The target was FMN-dependent NADH-azoreductase from Paenibacillaceae.

Target sequence: MKVMVLSGSSRPNSNTRGLAKEVCAHLEQQKVDVLFFDVGINELPIYKGGEDMEHPEVKRLQRYAEEADAFFVCTPEYHSGMSGALKNALDFLHGDHFRGKPVMIAAVGGGGKGGINALNNLRTVLRGVYALVLSDQYVTDMSCYNDRCELVHDDSRTRLKEMVCELLRVTKALKQS

Starting antibody Fv, numbered sequentially along each chain: VH: QVQLVQSGAEVKKPGSSVKVSCKASGGSINQFAVSWVRQAPGQGLEWMGWILPVFDKTNYAQKFQGRVIITADESSNTAYMELNSLKSEDTAVYYCAKVYSEGYRLLGYFGSSRMDIWGQGTMVTVSS VL: DIVLTQTPLSLPVSLGDQASISCRSSQSLLRDKGSNYLHWYLQKPGQSPKLLIYKASLQYSGVPDRFSGSGSGTDFTLKISRVEAEDLGVYFCSQDLNPESPTFGAGTKLELK

This is the structural model for those sequences.
């Protein structure tokens, strides 16, 4: 079983990467093959309708999405939406990458109810590429992370573990049918 | 394309330590694992360990456990290998190399430790 | 540790010859789905090693077609169909069946007669 984990922040120091790394740690504990793609490390060109399909990072992104059985997508909330860098990565993907595959989503917000709008925006985009976006989701805020952008909030770490377990349960059930 | 440039040759006394640097250009050190391999004069290749910087994960060959420390500094895009308690048998050329991660693992974590881009090598001579 | 035994240790050739180098593993390097975790490097005099062949038979980018790899399980071969001067040096096989404990063969020196 292969799960693609997308980290959707292009910032050099990112709580979104910290969120994605926590998800990766839980997947590894379950002995799942992790395909980690981070838009701040794996820099993509701006999508221009297919001109850049030979770009090494575009090839990596598409290969990971093709081979993944499931996805866990992490985004910051920028201006009530997902990051532009994440949206750009998704613009290089299409329905054949996502169709019939479960997707779990989580966000880093600024506090209060910050992050929910990014997740609603992301659900709209993922529906557009036929992803099976699961009903569970989670929002962390800046207080959940230490100064090295590591997720240290115990309740959040427990919740993400539960979400990973649910993603794997659904993925296994779909592969058996 | 990624390039790896290593620090210059060093002459060391037995019992001392050496720290070799490996600076990446043409790509972020967070995009791959960095492996360290040495070659004694006239001899073959010996793997020492690797680091996966984005996850701050290291793995060391059993022979070097307790003597080698591999680190990375993301801000300078540089990996380091420190070898302690030097002996004359540690006289060798030390290479850093990028793990070739074509396939399923972005970070070279699972399924591969083969190396495609090598630094130029750093000669470390240990003599009394 | 997985031991790789290379033969011969020295291979004298003339330019234009075919050359064949063997690597034998103490354990099978074949994983599920048919991949063999054996790789070939060339180290030219005074240079760093360079990757030639990975997963037994796949050519790395920019490697001339005269280099080919074959074999499966425990027995592997690197062939050079027509040796050129730039092919002289030491050839190492390597395995990474467990990527946390890779090993190398002792090397085969390809040299002029």
């Amino acid at each position: 079983m292969k799960v693609m984990v997308l980290s959707g922040s292009s910032r050099p120091n990112s709580n979104t990467r910290g969120l994605a790394k926590e998800v990766c740690a839980h997947l590894e504990q379950q002995k799942v093959d992790v395909l980690f793609f981070d838009v701040g490390i794996n820099e993509l060109p701006i999508y221009k309708g297919g001109e850049d399909m030979e770009h090494p990072e575009v090839k990596r992104l598409q290969r990971y999405a093709e081979e993944a059985d499931a996805f866990f997508v992490c985004t910051p909330e920028y201006h009530s939406g997902m990051s532009g860098a994440l949206k750009n990565a998704l613009d290089f993907l299409h329905g054949d990458h996502f169709r019939g595959k479960p997707v779990m989503i989580a966000a880093v917000g600024g506090g209060g109810k910050g992050g929910i709008n990014a997740l609603n925006n992301l659900r709209t985009v993922l529906r557009g590429v036929y992803a099976l976006v699961l009903s569970d989701q989670y929002v962390t805020d800046m207080s959940c992370y230490n100064d090295r952008c590591e997720l240290v909030h115990d309740d959040s770490r427990t919740r993400l573990k539960e979400m990973v377990c649910e993603l794997l349960r659904v993925t296994k059930a779909l592969k058996q049918s | 394309q990624v390039q790896l440039v290593q620090s210059g040759a060093e002459v060391k006394k037995p019992g001392s330590s050496v720290k070799v640097s490996c600076k990446a250009s043409g790509g972020s050190i967070n995009q791959f694992a960095v492996s360290w391999v040495r070659q004694a004069p006239g001899q073959g290749l010996e793997w020492m360990g690797w680091i996966l910087p984005v996850f701050d994960k290291t793995n060391y060959a059993q022979k070097f456990q307790g003597r080698v420390i591999i680190t990375a500094d993301e801000s300078s895009n540089t990996a380091y290998m420190e070898l302690n308690s030097l002996k004359s048998e540690d006289t060798a050329v030390y290479y850093c190399a990028k793990v070739y991660s074509e396939g399923y693992r972005l970070l070279g974590y699972f399924g591969s430790s083969r190396m495609d881009i090598w630094g130029q090598g750093t000669m470390v001579t240990v003599s009394s | 540790d997985i031991v790789l035994t290379q033969t011969p240790l020295s291979l004298p050739v003339s330019l234009g010859d075919q050359a064949s180098i063997s690597c034998r593993s103490s354990q099978s390097l074949l994983r599920d789905k048919g991949s063999n975790y054996l790789h070939w490097y060339l180290q030219k005099p005074g240079q760093s090693p360079k990757l030639l062949i990975y997963k037994a038979s796949l050519q790395y980018s920019g490697v001339p077609d005269r280099f080919s790899g074959s074999g499966s399980g425990t027995d592997f071969t690197l062939k050079i169909s027509r040796v050129e001067a730039e092919d002289l040096g030491v050839y190492f096989c390597s395995q990474d069946l467990n990527p946390e404990s890779p090993t190398f063969g002792a090397g085969t020196k390809l040299e002029l007669k």

All structures and effects described here are model predictions, untested by experiment.

Introducing heavy F55Y + F110W into the starting design greatly decreased its predicted affinity. Phe55 in CDR-H2 had packed against target Lys21, Cys24 and Phe36, and Phe110 in CDR-H3 against target Asp33. The candidate could not be placed reliably on the target. An added hydroxyl or a larger ring may have crowded these contacts, but the two effects were inseparable.

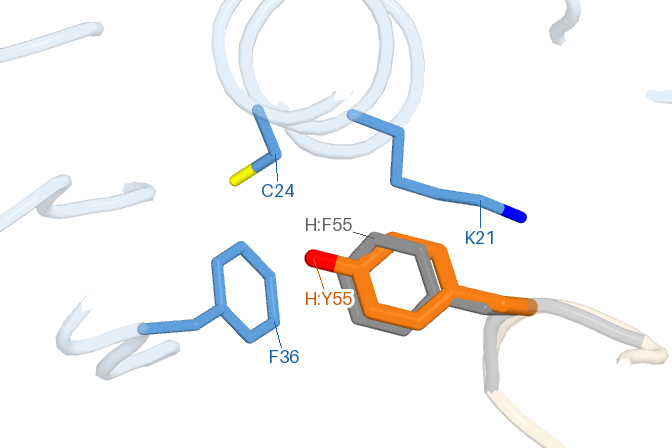
Heavy F55Y is overlaid on the earlier pose near target Lys21, Cys24 and Phe36, with the old side chain gray, the new one orange and target residues blue. Only one of the repeated predictions is pictured each time, with dashes for its possible hydrogen bonds; the discussion ignores those that don't recur across predictions.

With heavy N30S + R105N + light K33H, modelled affinity fell sharply. Asn30 in CDR-H1 had rested on target Ile41, Arg105 in CDR-H3 had formed a salt bridge with target Asp33, and Lys33 in CDR-L1 had sat near the like charge of target Lys2. No dependable binding mode emerged. Any relief of that repulsion was apparently too little to offset the other changes.

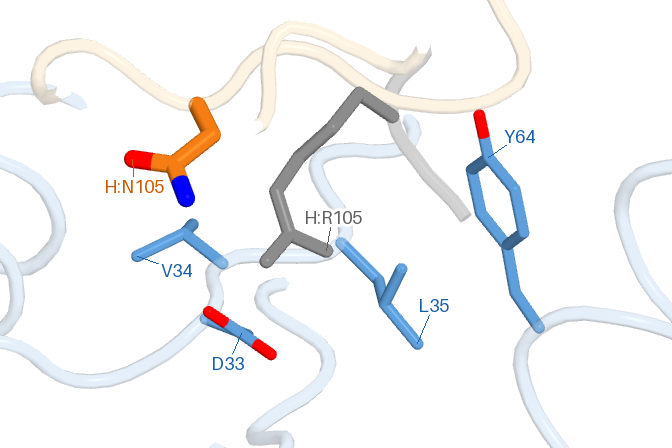
Heavy R105N is overlaid on the earlier pose near target Asp33, Val34, Leu35 and Tyr64.

Next came heavy V54M + Y104D, and predicted affinity worsened greatly. Val54 in CDR-H2 had packed on target Ile41 and hydrogen-bonded through its backbone to target Lys21. Tyr104 in CDR-H3 had grazed target Val34, Leu35 and Tyr64. The candidate's position was uncertain, though a carboxylate would plausibly be a poor partner for that largely nonpolar patch.

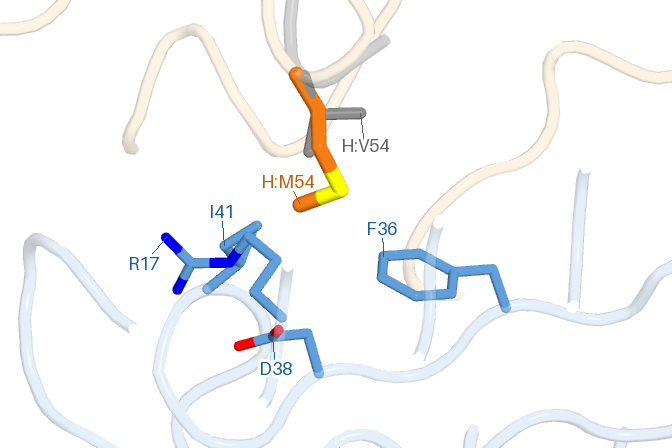
Heavy V54M is overlaid on the earlier pose near target Arg17, Phe36, Asp38 and Ile41.

The prediction for heavy Q31W + S101N was a large loss of affinity. Gln31 in CDR-H1 had both packed on target Ile41 and hydrogen-bonded to its backbone, while Ser101 in CDR-H3 only brushed target Arg60. No trustworthy complex resulted. Tryptophan may have been unable to reproduce the slender glutamine's bond, although Asn101 could also have contributed.

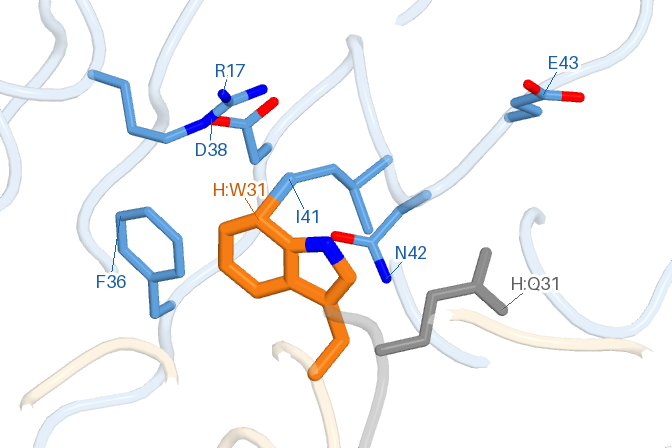
Heavy Q31W is shown with target Arg17, Phe36, Asp38, Ile41, Asn42 and Glu43.

Introducing heavy N30I left predicted affinity about unchanged. Where Asn30 had packed on target Ile41, isoleucine only skimmed that residue and target Arg17. Greater hydrophobicity apparently offered little without close packing, and the starting design remained the baseline.

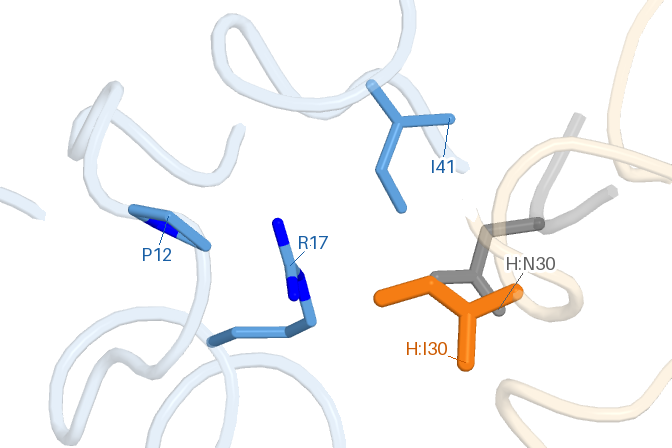
Heavy N30I is shown with target Pro12, Arg17 and Ile41.

When heavy L106K was made, computed affinity fell steeply. Leu106 in CDR-H3 had no persistent target contact, yet this substitution alone left the binder without a reliable placement. The contacts did not explain this. Perhaps the leucine supported the loop's shape, or the charge was unwelcome near the interface.

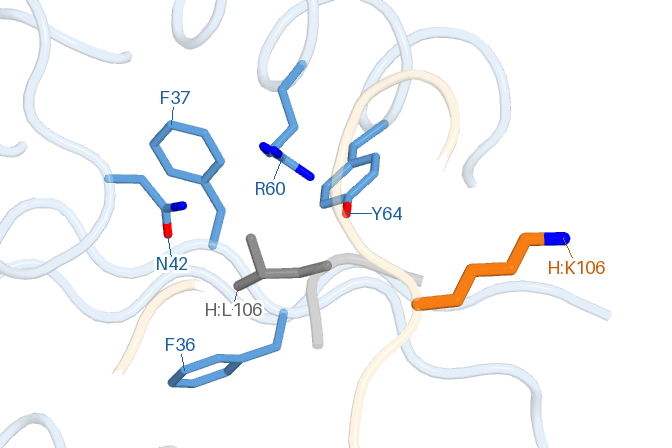
Heavy L106K is overlaid on the earlier pose near target Phe36, Phe37, Asn42, Arg60 and Tyr64.

The next candidate carried heavy V99I + R105M + Y109F, all in CDR-H3, and predicted affinity improved. The binder shifted. Position 105 gave up its salt bridge with target Asp33, and the methionine instead packed on target Phe36 and made a backbone hydrogen bond to target Tyr64. Position 99 stayed out of contact, and position 109 lost a faint touch on target Glu28.

Heavy Gly103 also gained backbone bonds to target Arg60 and Arg63, heavy Tyr104 packed on that same Arg63, and light Lys33 no longer lay near target Lys2. A flexible nonpolar residue may have helped reseat the loop, though no substitution was isolated. This candidate became the baseline.

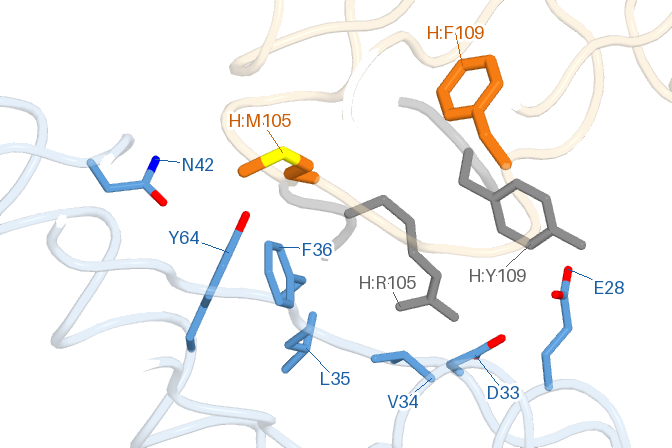
Heavy R105M + Y109F is shown with target Glu28, Asp33, Val34, Leu35, Phe36, Asn42 and Tyr64.

For heavy Q31L + G103S + L106P, the computed verdict was a large loss. In the baseline, Gln31 still bonded to the backbone of target Ile41, Gly103 made backbone bonds to target Arg60, Arg63 and Tyr64, and Leu106 packed on target Leu35. The candidate found no convincing position. Leucine lacks a polar side chain and proline restricts the backbone, so either could have disturbed this arrangement.

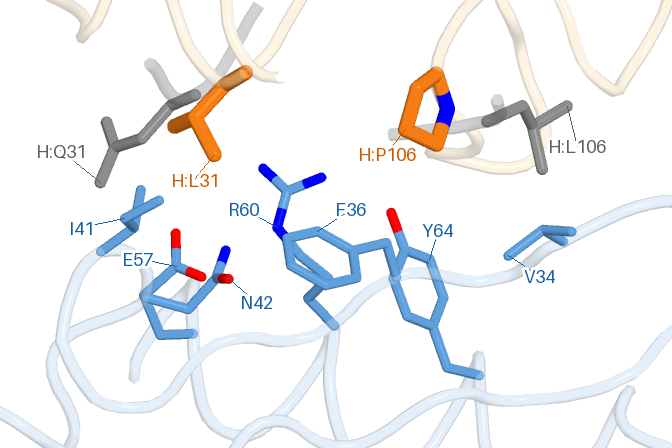
Heavy Q31L + L106P is shown with target Val34, Phe36, Ile41, Asn42, Glu57, Arg60 and Tyr64.

Introducing heavy F55L + G103V + M105R greatly decreased predicted affinity. These substitutions removed the ring lying against target Lys21, Cys24 and Phe36, put a branched side chain at the backbone-bonding position 103, and returned a charge where methionine had met target Phe36. With no reliable complex to inspect, the blame could not be divided.

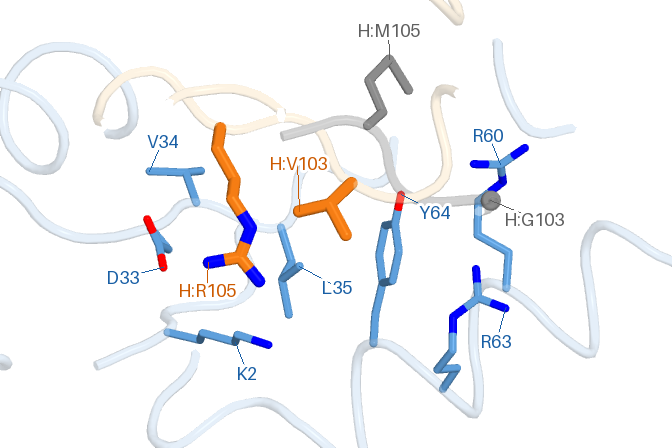
Heavy M105R + G103V is overlaid on the earlier pose near target Lys2, Asp33, Val34, Leu35, Arg60, Arg63 and Tyr64.

With heavy V54G + F110M, modelled affinity dropped sharply. Val54 had made a backbone bond to target Lys21, whereas Phe110 no longer had a lasting target contact. The candidate's placement was unresolved. Glycine retains the backbone groups, but its flexibility might have loosened CDR-H2, or Phe110 might have had a structural role.

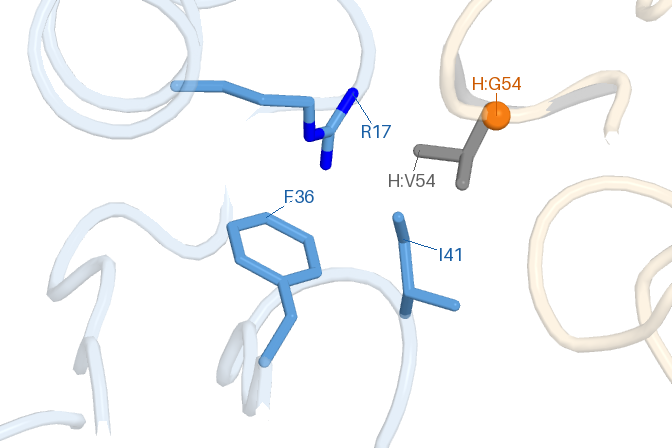
Heavy V54G is overlaid on the earlier pose near target Arg17, Phe36 and Ile41.

Heavy G108R followed, and predicted affinity worsened. Gly108 in CDR-H3 had made no stable contact, and arginine merely brushed target Glu28 without forming a salt bridge. Meanwhile, the backbone bonds from heavy Gly103 to target Arg63 and from heavy Met105 to target Tyr64 disappeared. The substitution seemed to disturb the loop some way from its own site.

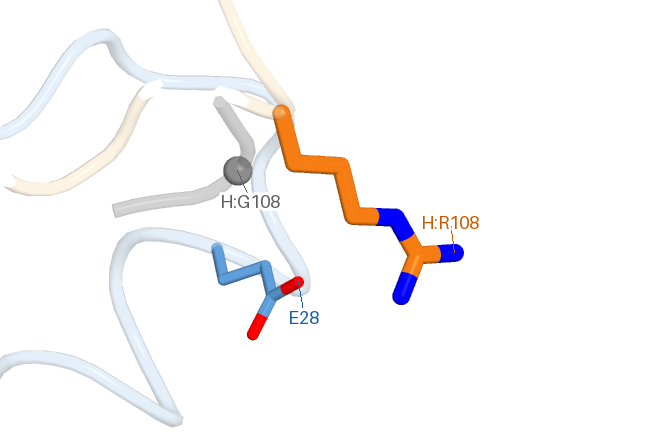
Heavy G108R is shown with target Glu28.

The call for heavy E102K + G103L + F110M was a large loss of predicted affinity. Glu102 in CDR-H3 had bonded through its backbone to target Arg63, next to the bonds from Gly103, while Phe110 was out of contact. No credible binding mode was found. Placing lysine beside an arginine-bearing target helix was one plausible cause among the three changes.

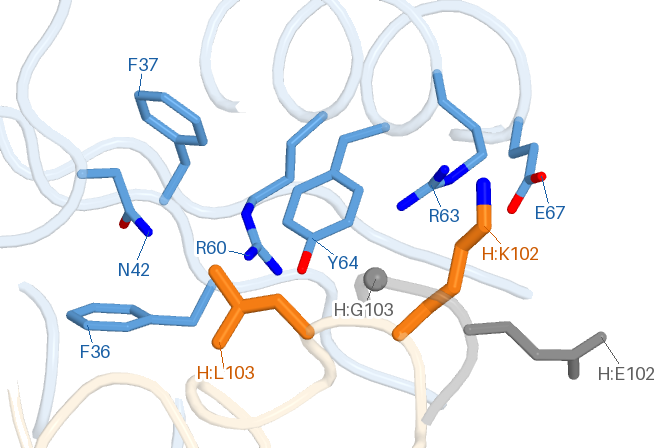
Heavy G103L + E102K is overlaid on the earlier pose near target Phe36, Phe37, Asn42, Arg60, Arg63, Tyr64 and Glu67.

Introducing heavy G103Y + Y104L + L107R left predicted affinity about the same. The binder shifted, and Tyr103 traded glycine's backbone bonds for much of the former role of Tyr104, packing on target Leu35, Tyr64 and Glu67 and hydrogen-bonding to the glutamate. Leu104 made backbone bonds to target Phe36 and Tyr64. Further along CDR-H3, Arg107 formed a salt bridge with target Asp33 but lost leucine's backbone pairing with target Val34. Heavy Met105 also lost its hold on target Phe36 and Tyr64. Gains and losses apparently cancelled, and the baseline was kept.

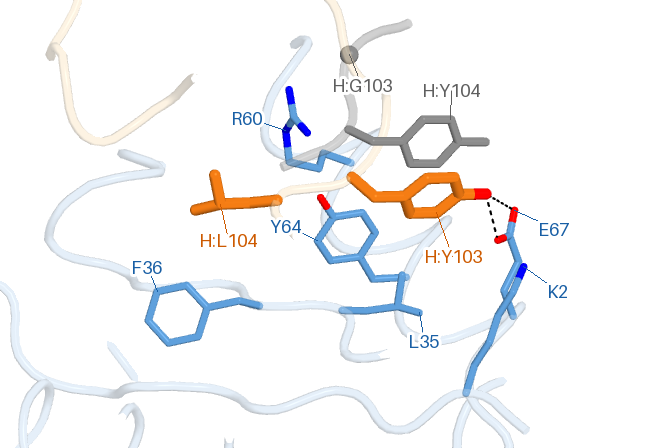
Heavy Y104L + G103Y is shown with target Lys2, Leu35, Phe36, Arg60, Tyr64 and Glu67, with the old binder overlaid on the new pose.

When the binder was modified by heavy N30L, its predicted affinity rose. Leucine packed on target Ile41, as asparagine had, but offered a better chemical match to that nonpolar side chain. The binder shifted again: heavy Leu106 gained a backbone pairing with target Val34 on a strand, while heavy Gly103 lost its backbone bonds. Leucine's shape may have suited the site better than isoleucine's, although the two were tried on different baselines. This candidate became the baseline.

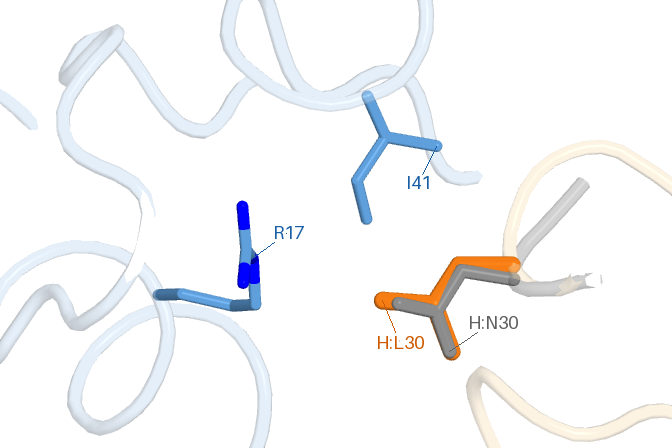
Heavy N30L is shown with target Arg17 and Ile41.

Next was heavy G103Y + R114Y, and predicted affinity improved greatly. Gly103 now barely reached target Tyr64, whereas tyrosine packed against target Leu35, Arg63, Tyr64 and Glu67. Position 114, also in CDR-H3, had no steady contact before or after. The ring, spanning strand and helix residues, was the likelier source of the gain, but an indirect effect of R114Y could not be excluded. Unlike in the earlier G103Y candidate, heavy Tyr104 and Leu107 were retained and Leu30 was present. Both substitutions were carried into the baseline.

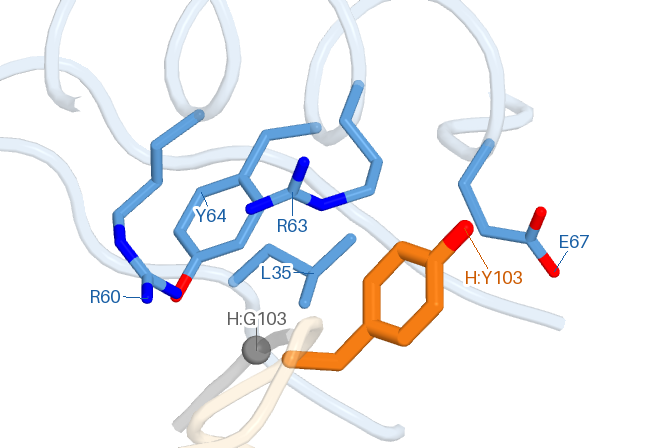
Heavy G103Y is shown with target Leu35, Arg60, Arg63, Tyr64 and Glu67.

The prediction for heavy Y100R + Y103R + Y104P, all in CDR-H3, was a large loss of affinity. Position 100 lost its light touch on target Arg60 and Arg63. Arg103 gave up the ring's broad packing and lay near the like charge of target Lys2. Pro104 packed on target Leu35 and Tyr64, but tyrosine's packing on target Arg60 and backbone bond to target Tyr64 were gone. Heavy Ser101 and Glu102 also lost their backbone bonds to target Arg60. Added positive charge and a constrained backbone probably suited this helix poorly.

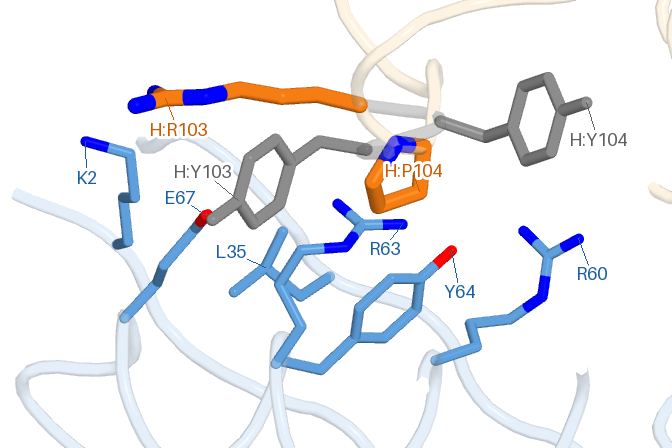
Heavy Y103R + Y104P is shown with target Lys2, Leu35, Arg60, Arg63, Tyr64 and Glu67.

Introducing heavy Y100G + Y104W greatly decreased predicted affinity. Gly100 made no lasting contact, and Trp104 only grazed target Val34, Phe36, Arg60 and Tyr64 where tyrosine had packed and bonded. Heavy Glu102 gained a salt bridge with target Arg63 but lost its backbone bond there, and heavy Ser101 lost its bond to target Arg60. A looser loop or an oversized ring may have outweighed the new charge pair.

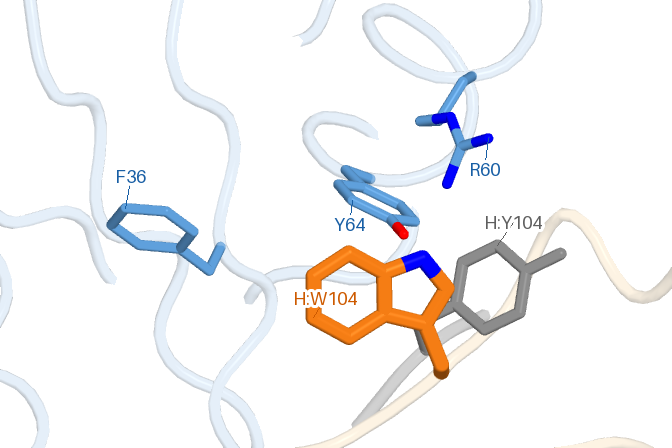
Heavy Y104W is shown with target Phe36, Arg60 and Tyr64.

The best design overall carried heavy N30L + V99I + G103Y + R105M + Y109F + R114Y, with the light chain unchanged. Its predicted affinity was far better than the starting design's, and its interface was modelled with confidence.

Final sequence: VH: QVQLVQSGAEVKKPGSSVKVSCKASGGSILQFAVSWVRQAPGQGLEWMGWILPVFDKTNYAQKFQGRVIITADESSNTAYMELNSLKSEDTAVYYCAKIYSEYYMLLGFFGSSYMDIWGQGTMVTVSS VL: DIVLTQTPLSLPVSLGDQASISCRSSQSLLRDKGSNYLHWYLQKPGQSPKLLIYKASLQYSGVPDRFSGSGSGTDFTLKISRVEAEDLGVYFCSQDLNPESPTFGAGTKLELK

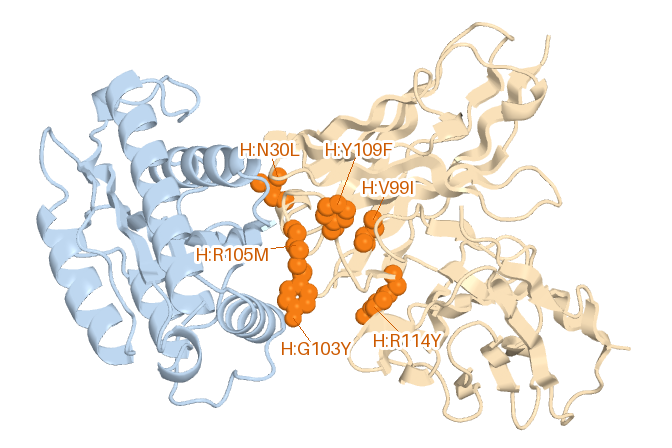
The whole final complex is shown with the target pale blue, the binder pale orange and the side chains that differ from the start as orange spheres.

The predictions favored an interface carried by the heavy chain, especially CDR-H3. Against the target helix bearing Arg60, Arg63 and Tyr64, they favored backbone hydrogen bonds from heavy Ser101, Glu102 and Tyr104, together with tyrosine at heavy 103 reaching across to target Leu35. Along the target's Asp33 to Leu35 strand and the residues around it, they favored nonpolar side chains at heavy 105 to 107, with the Leu106 backbone paired to target Val34. A salt bridge to target Asp33 was dispensable.

Around target Ile41, the preferred partners were leucine at heavy 30 and a hydrogen-bonding glutamine at heavy 31. Heavy Val54 and Phe55 covered target Phe36, with the ring also on target Cys24. Salt bridges joined heavy Lys57 to target Glu28 and heavy framework Glu74 to target Arg17, though neither was probed.

The predictions disfavored new positive charge in CDR-H3, most clearly at heavy 106 and 108, where single substitutions showed it. Combined substitutions also argued, less directly, against proline within that loop and against replacing heavy Gln31, Val54, Phe55 or Tyr104.